Designing an antibody against a TubC docking domain protein

The target is a TubC N-terminal docking domain-containing protein from Burkholderiaceae, and the sequence used may be just one domain of it. The site is mostly helical, mixing hydrophobic and charged side chains, with loops at its edges.

Target sequence: MTPLEIWIECRRSGITLIVDGDRFTWRGPQDAADRLLPAMRANRVALRECARELNGLPIEDGPFLPWGPYMTPELVKQWQRELYDAVTELARLERWPDEFYDHVVLCIERQPLSTLRPDLTHFTERLAAARASIKAENRNEQH

Starting antibody Fv: VH: QVQLKQSGPGLVQPSQSLSITCTVSGFSLFENVVHWVRQSPGKGLEWLGVIFEDDKTKYNTPFTSRLSINKDNSKSQVFFKMNSLQSNDTAIYYCARGPPLEFPAMDYWGQGTLVTVSA VL: DILLTQSPVILSVSPGERVSFSCRASQSIGTNLHWYQQRTNGSPRLLIKYATFLESGIPSRFSGSGSGTDFTLSINSVESEDIADYYCQQGYKFPFTFGAGTKLELK

Co-folded model of the target and the binder:
């Protein structure tokens, strides 16, 4: 499970993740906590940072984040898929070294949620620029 | 609010080791990479290496045998160590942040550490 | 290694003039070119990333263009605070490399 998936499942199960400086605790139903503790322990540090970013947001129908109206788990996964697709096509067009591509793809699921939508916008613009550059090169070569 | 603060200036004798600590604030080493770059009159800006979020490293080829970059994510510190210094290693050494998806763009830099290797 | 050649070595201009800095790569790097400003006794400062994208907090008088091998940084109306050295850097593949820089000075 990713840190975001663990955070979502905690919220759905009635578990509140509590961040107090470097301390990281939880409160909620014991049966849900017992079920989720293995995943929470395995991802303790990343989950704490995820909770630090997301705590205090309204969750009734999804998190409300300062860069948009509100965020649902489905919307986060949709934006991650769109970002993955944009990164993959850009890497193909620019012939990225494999280690660069592999690293960037790994980061999509681990980056701060606050950067996800700005990054998607930015990579979409980069992809459009790369496509325009290839068209210009092809016209010049036809001379 | 993003800051990288480096340890102070150093005078190093030939064949000794250089150690620099880069202390970061306003961002997490779990989610960002840190580059090391030096600047000298003879060679200008020269990329030395990077440490990634997962502690993997990549070094510029001439330095692979004598450069070691480590970090402590919980202390927000990155440690640069270079062995067997010579006079042509005299330079200003910088640490710089690389954000996760665009890590090659170094968006915030430390203040620099002047390292002088006596002749 | 990818060589970045910057020209000219020195630009001397009057305040309010438009200036352009050239960076040429020894092979195609797509749009993986970044521009930095370094004032006297200062650290490098990222101005433009990925050839054309202005970094947050950088004045709109700065702009970048180009792709492939030929890249340009422009200042549309030079101000006294722009007196600095300007460097290009490729982020296409390891090892990352920098140009030798262009010095901007006022007449």
């Amino acid at each position: 499970m990713t840190p975001l998936e663990i955070w979502i499942e905690c919220r759905r199960s009635g578990i509140t993740l509590i961040v107090d400086g470097d301390r990281f605790t939880w409160r909620g139903p014991q049966d849900a906590a017992d079920r989720l503790l293995p995943a929470m322990r395995a991802n303790r540090v990343a989950l704490r940072e995820c909770a630090r970013e997301l705590n205090g947001l309204p969750i009734e129908d999804g998190p409300f984040l300062p860069w948009g109206p509100y965020m649902t788990p489905e919307l986060v996964k949709q934006w991650q898929r769109e970002l993955y697709d944009a990164v993959t096509e850009l890497a193909r067009l620019e012939r990225w070294p494999d280690e660069f591509y592999d690293h960037v793809v790994l980061c999509i699921e681990r980056q701060p949620l606050s950067t996800l939508r700005p990054d998607l916008t930015h990579f979409t613009e980069r992809l459009a620029a790369a496509r325009a550059s290839i068209k210009a090169e092809n016209r010049n070569e036809q001379h | 609010q993003v800051q990288l603060k480096q340890s102070g200036p150093g005078l190093v004798q030939p064949s000794q080791s250089l150690s620099i600590t880069c202390t970061v604030s306003g961002f997490s080493l779990f989610e960002n990479v840190v580059h090391w770059v030096r600047q000298s009159p003879g060679k200008g800006l020269e990329w030395l290496g990077v440490i990634f979020e997962d502690d993997k490293t990549k070094y510029n080829t001439p330095f692979t045998s004598r450069l070691s970059i480590n970090k402590d994510n919980s202390k927000s510190q990155v440690f640069f160590k270079m062995n067997s210094l010579q006079s042509n290693d005299t330079a200003i050494y910088y640490c710089a942040r690389g954000p996760p998806l665009e890590f090659p763009a170094m968006d915030y830099w430390g203040q620099g550490t002047l390292v002088t290797v006596s002749a | 290694d990818i060589l970045l050649t910057q020209s000219p070595v020195i630009l001397s201009v009057s305040p309010g003039e438009r200036v352009s800095f050239s960076c040429r790569a020894s092979q195609s790097i797509g749009t993986n070119l970044h521009w930095y400003q370094q004032r006297t006794n200062g650290s490098p400062r990222l101005l433009i990333k990925y050839a054309t994208f202005l970094e947050s907090g950088i004045p709109s008088r700065f702009s970048g263009s180009g792709s492939g091998t030929d890249f340009t940084l422009s200042i549309n109306s030079v101000e006294s605070e722009d007196i600095a050295d300007y460097y290009c850097q490729q982020g296409y593949k390891f090892p990352f490399t920098f140009g030798a820089g262009t010095k901007l000075e006022l007449k």

Residues are numbered sequentially along each chain, not by an antibody scheme. All structures and binding outcomes here are computed, with nothing measured in the lab. Each trial builds on the current lead, initially the starting antibody.

1. Heavy Glu31 rests on target Pro112, while light Lys49 grazes target His122. If heavy E31M and light K49T were made, would binding suffer? No, it is predicted to hold steady, so the lead stays. Met31 also reaches target Arg110 and Gln111, while Thr49 makes no lasting contact. Elsewhere, light-chain hydrogen bonds to target Glu94 and Arg95 disappear, so gains and losses may cancel.

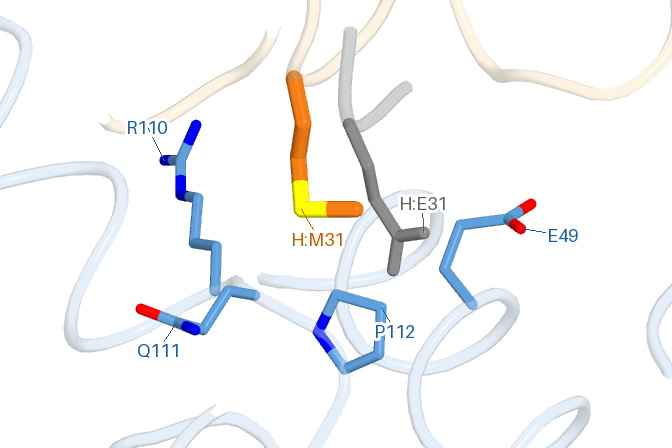
Heavy E31M near target Arg110, Gln111 and Pro112, with the old side chain gray, the new one orange and target residues blue. Throughout, dashed lines are the polar contacts of just the one model drawn; the discussion ignores those that don't recur across predictions.

2. Heavy Leu101 nestles among target Leu83, Val104, Cys107, Ile108, Asp119 and Phe123, and heavy Phe103 lies against target Phe100 and His103. What's the predicted effect of heavy L101R and F103Y? Strongly negative, and both are dropped. The variant has no reliable placement on the target. Burying a charge in a largely greasy pocket is a plausible cause, though the added hydroxyl could also matter.

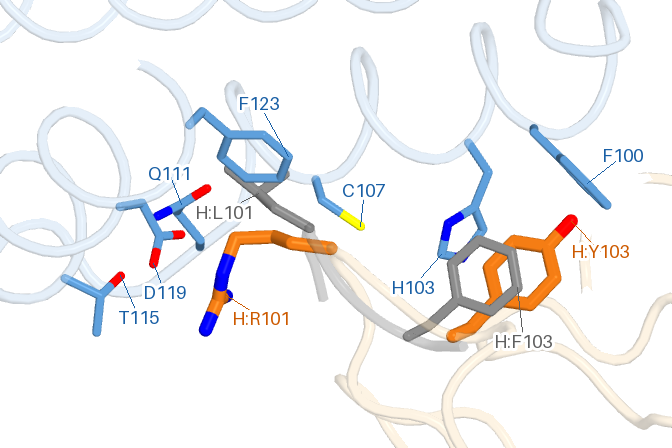
Heavy L101R and F103Y with target Phe100, His103, Cys107 and Phe123.

3. Heavy Phe30 touches target Val45, light Phe53 covers target His122, Glu125 and Arg126, and light Phe96 meets target Phe100. Does combining heavy F30Y with light F53Q and F96Y improve binding? No, predicted binding is far worse, and the lead stands. No dependable complex emerges. Each swap makes a nonpolar contact more polar, which may weaken packing, but their effects cannot be separated.

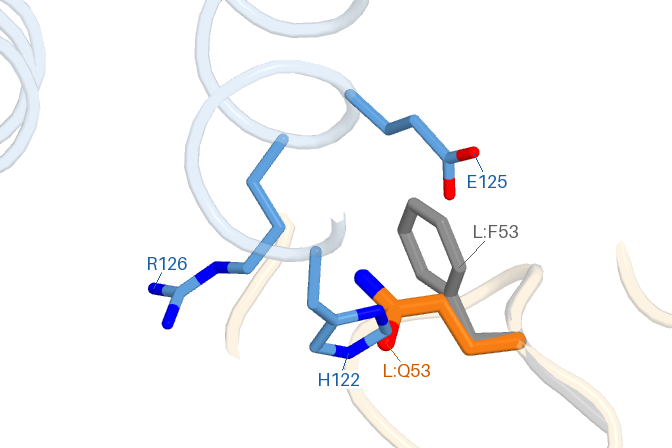
Light F53Q overlaid beside target His122, Glu125 and Arg126.

4. Heavy Phe52 leans on target His103, heavy Lys58 forms a salt bridge with target Glu99, and heavy Leu101 fills its pocket. Would you expect heavy F52Y, K58R and L101Y to loosen the antibody's hold? Yes, the modelled hold loosens sharply, so none is kept. The docking becomes uncertain. Tyrosine may be too bulky and polar for leucine's pocket, although the other swaps could contribute.

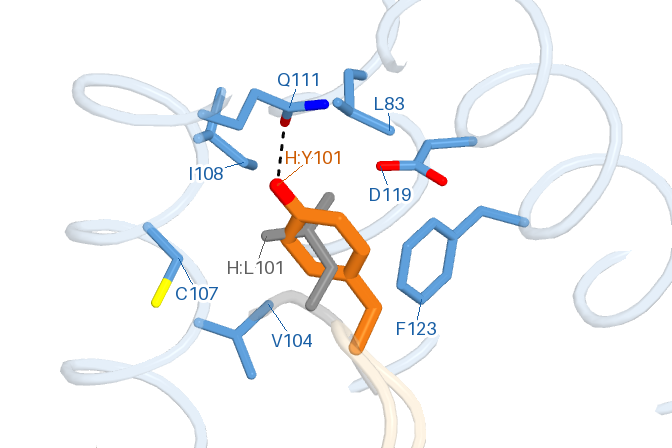
Heavy L101Y among target Leu83, Val104, Cys107, Ile108 and Phe123.

5. Heavy Phe103 and light Phe96 both press on target Phe100, the former also touching His103. Would binding suffer with heavy F103D and light F96M? Yes, badly, by prediction, and the lead is unchanged. No convincing arrangement is found. The likely problem is losing aromatic rings around target Phe100 while bringing a carboxylate close to it.

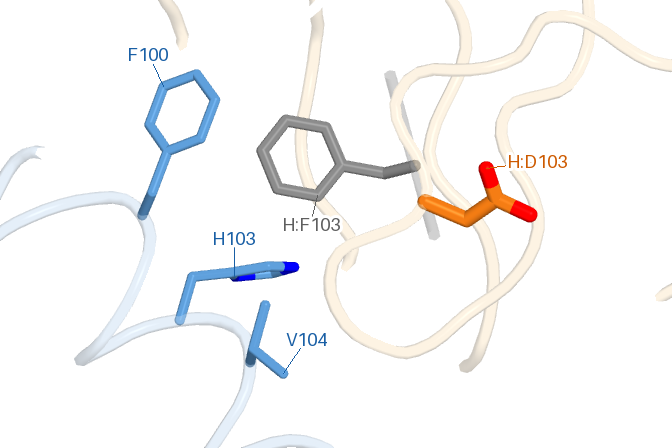
Heavy F103D overlaid near target Phe100, His103 and Val104.

6. Light Gly30, in CDR-L1, only brushes target Glu94. What does light G30Y do to predicted binding? Helps, and this becomes the current lead. Tyr30 packs against Glu94, probably supplying contact surface that glycine lacks. The gain comes even though heavy Glu102 loses its salt bridge to target Arg126 and sits near the like-charged target Asp119.

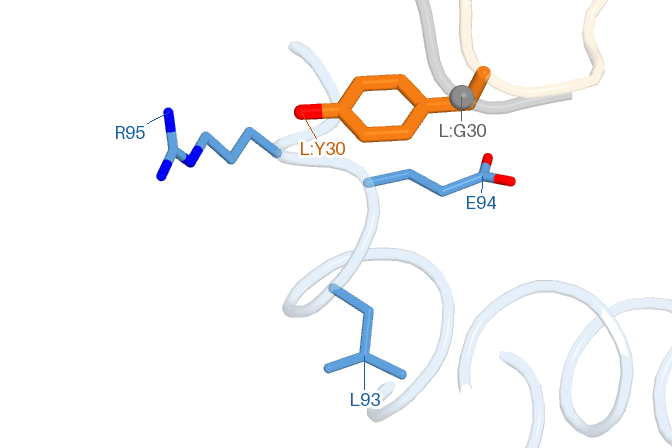
Light G30Y beside target Leu93, Glu94 and Arg95.

7. Light Phe53 lies across target His122, Glu125 and Arg126, while light Tyr92 hydrogen-bonds to the backbone of target Glu94 and Arg95. Do light F53Y and Y92W improve binding? No, they make predicted binding worse, so both are discarded. Tyr53 no longer reaches Glu125, and Trp92 keeps the bond to Glu94 but loses the one to Arg95. Either loss could explain the decline.

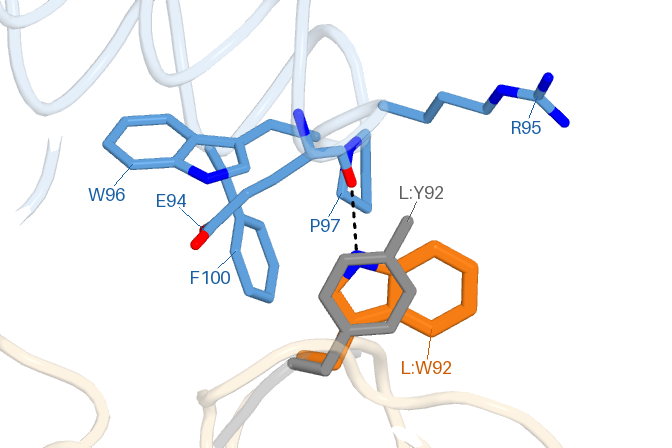
Light Y92W near target Glu94, Arg95, Trp96 and Pro97.

8. Heavy Phe52 contacts target His103, light Tyr30 rests on target Glu94, and light Gly91 skims target Phe100. Would heavy F52V with light Y30W and G91Y loosen the hold? Yes, greatly, in the prediction, and the lead remains. The antibody finds no clear position. Valine may leave a gap, or the larger light-chain rings may crowd the interface.

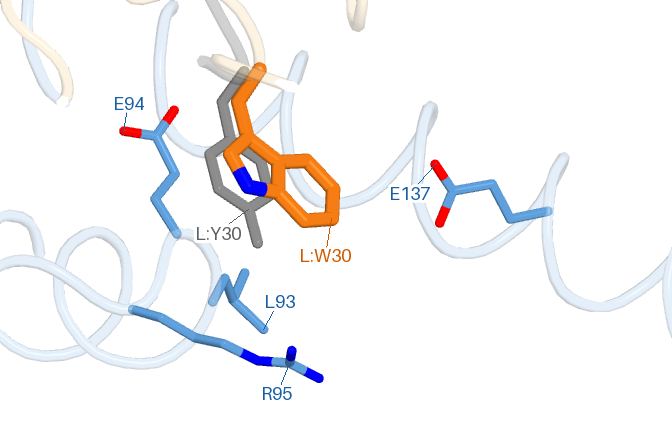
Light Y30W overlaid near target Leu93, Glu94 and Arg95.

9. Heavy Glu31 sits against target Pro112. If it were shortened by heavy E31D, would binding suffer? No, computed binding stays about level, and the lead keeps Glu31. Asp31 still touches Pro112, suggesting that this contact does not need the longer side chain.

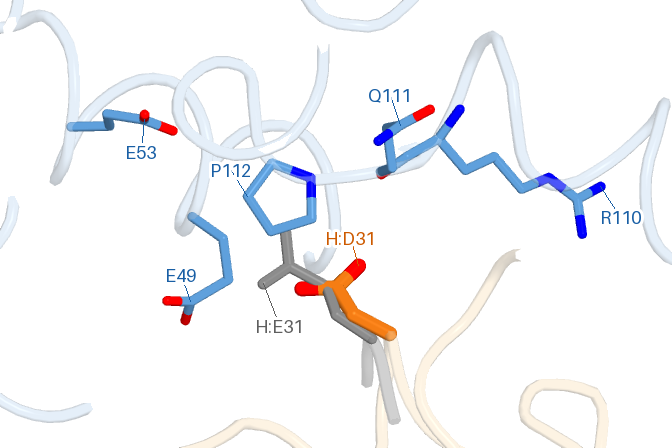
Heavy E31D near target Arg110, Gln111 and Pro112.

10. Heavy Glu31 contacts target Pro112, and light Phe94 lies on target Glu99 and Phe100. What's the predicted effect of heavy E31Q and light F94Y? Neutral, so neither carries forward. Both keep their packing partners, and Gln31 adds a hydrogen bond to the target Arg110 backbone. That bond may simply replace one with water, which would bring little benefit.

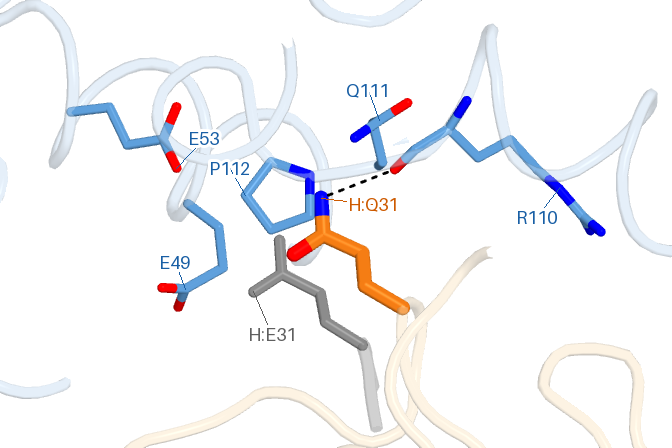
Heavy E31Q with target Arg110, Gln111 and Pro112.

11. Heavy Glu31 touches target Pro112, whereas heavy Pro99, in CDR-H3, has no consistent partner. Do heavy E31N and P99R improve binding? Yes, they are predicted to, and both join the current lead. Asn31 keeps the Pro112 contact, Arg99 forms a salt bridge with target Asp119, and heavy Glu102 regains its bridge to target Arg126. Arginine's charge pairing is the likelier explanation, though neither swap is tested alone.

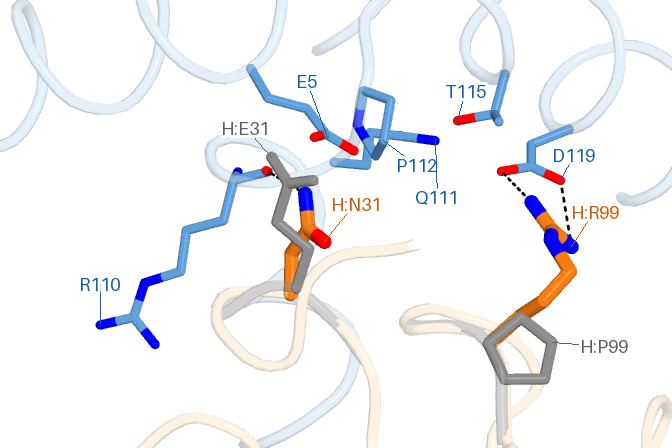
Heavy E31N and P99R overlaid near target Pro112, Thr115 and Asp119.

12. Heavy Pro100 packs against target Cys107, light Tyr30 against target Glu94, and light Tyr50 against target Arg126. Would you expect heavy P100L with light Y30R and Y50R to loosen the hold? Yes, it is predicted to loosen severely, and all are dropped. No trustworthy complex forms in the model. Arg50 might repel target Arg126, while losing proline could reshape CDR-H3 and losing Tyr30 could forfeit its packing.

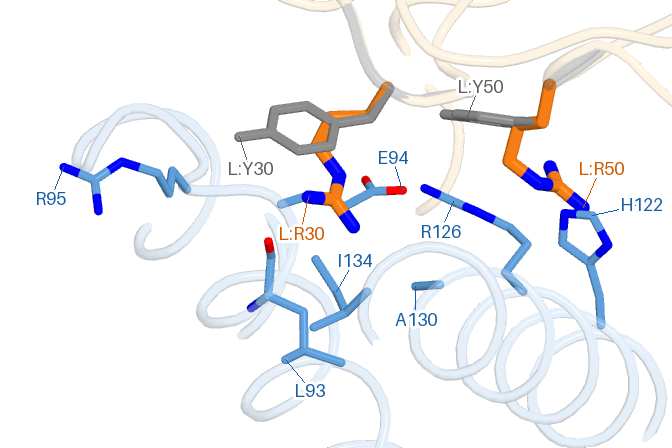
Light Y30R and Y50R overlaid near target Glu94, His122 and Arg126.

13. Heavy Lys58 now barely reaches target Glu99. Heavy Glu102 bonds with target His122 and Arg126 and touches Phe123, but lies near Asp119. Light Tyr92 bonds to the target's Glu94 and Arg95 backbone and packs on Arg95 and Pro97. Would binding suffer with heavy K58R and E102I plus light Y92R? No, predicted binding actually improves, giving a new lead. Arg58 forms a salt bridge with Glu99, Ile102 keeps only the Phe123 contact, and Arg92 retains the backbone bonds. Better charge matching may outweigh the hydrogen bonds lost here and elsewhere, but no swap can take sole credit. K58R also appears in trial 4, so that setback may stem from the swaps accompanying it.

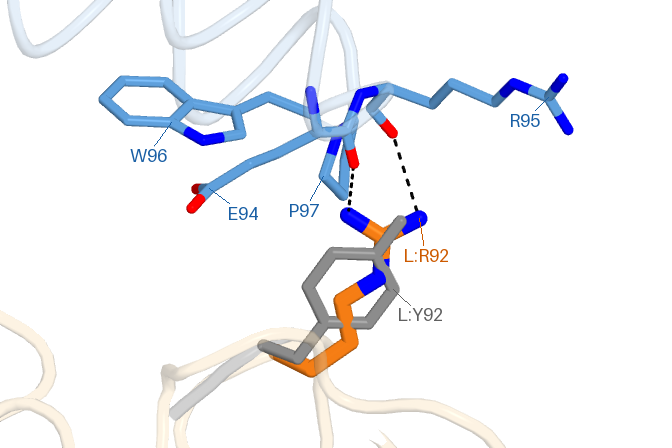
Light Y92R overlaid beside target Glu94, Arg95, Trp96 and Pro97.

14. Heavy Asn31 rests on target Pro112. What's the effect of heavy N31D on predicted binding? Neutral, so Asn31 stays. Asp31 makes the same contact, while heavy Phe103 slips off target Val104. Charge seems to matter little at position 31.

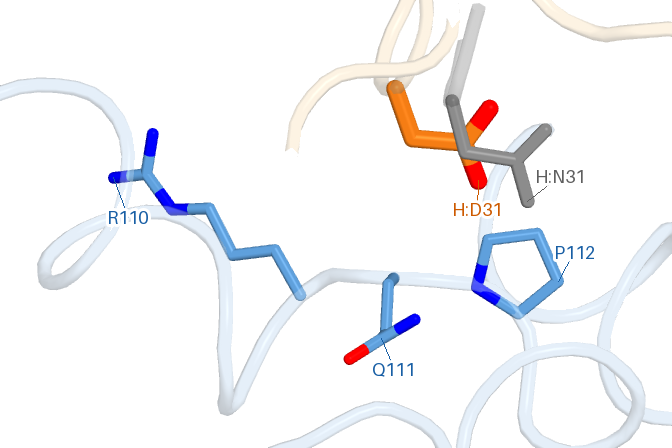
Heavy N31D beside target Arg110, Gln111 and Pro112.

The best design is the one from trial 13, carrying heavy E31N, K58R, P99R and E102I with light G30Y and Y92R. Its interface is modelled with confidence, and its predicted binding is far better than the starting antibody's.

Final design: VH: QVQLKQSGPGLVQPSQSLSITCTVSGFSLFNNVVHWVRQSPGKGLEWLGVIFEDDKTRYNTPFTSRLSINKDNSKSQVFFKMNSLQSNDTAIYYCARGRPLIFPAMDYWGQGTLVTVSA VL: DILLTQSPVILSVSPGERVSFSCRASQSIYTNLHWYQQRTNGSPRLLIKYATFLESGIPSRFSGSGSGTDFTLSINSVESEDIADYYCQQGRKFPFTFGAGTKLELK

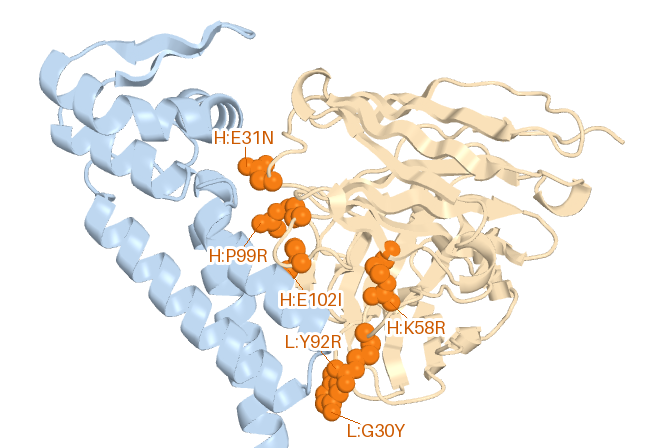
The final complex, with the target pale blue, the antibody pale orange and side chains changed from the start as orange spheres.

So what does this target want? The predictions favor a hydrophobic core: heavy Leu101 in the pocket around target Val104, Ile108 and Phe123, heavy Ile102 beside it, and heavy Phe103 with light Phe94 and Phe96 around target Phe100. Nearby, they favor rings at heavy 52 against target His103, light 50 and 53 against target His122 and Arg126, and light 30, where tyrosine meets target Glu94.

They also favor arginines at heavy 58 and 99, facing target Glu99 and Asp119, and a residue at light 92 that preserves hydrogen bonding to the target's Glu94 and Arg95 backbone. Heavy 31 accepts varied side chains.

The things to avoid are less certain, since they come from combined swaps: charge or extra bulk at heavy 101, added polarity at heavy 103, replacing light Phe96, and a positive charge at light 50 facing target Arg126.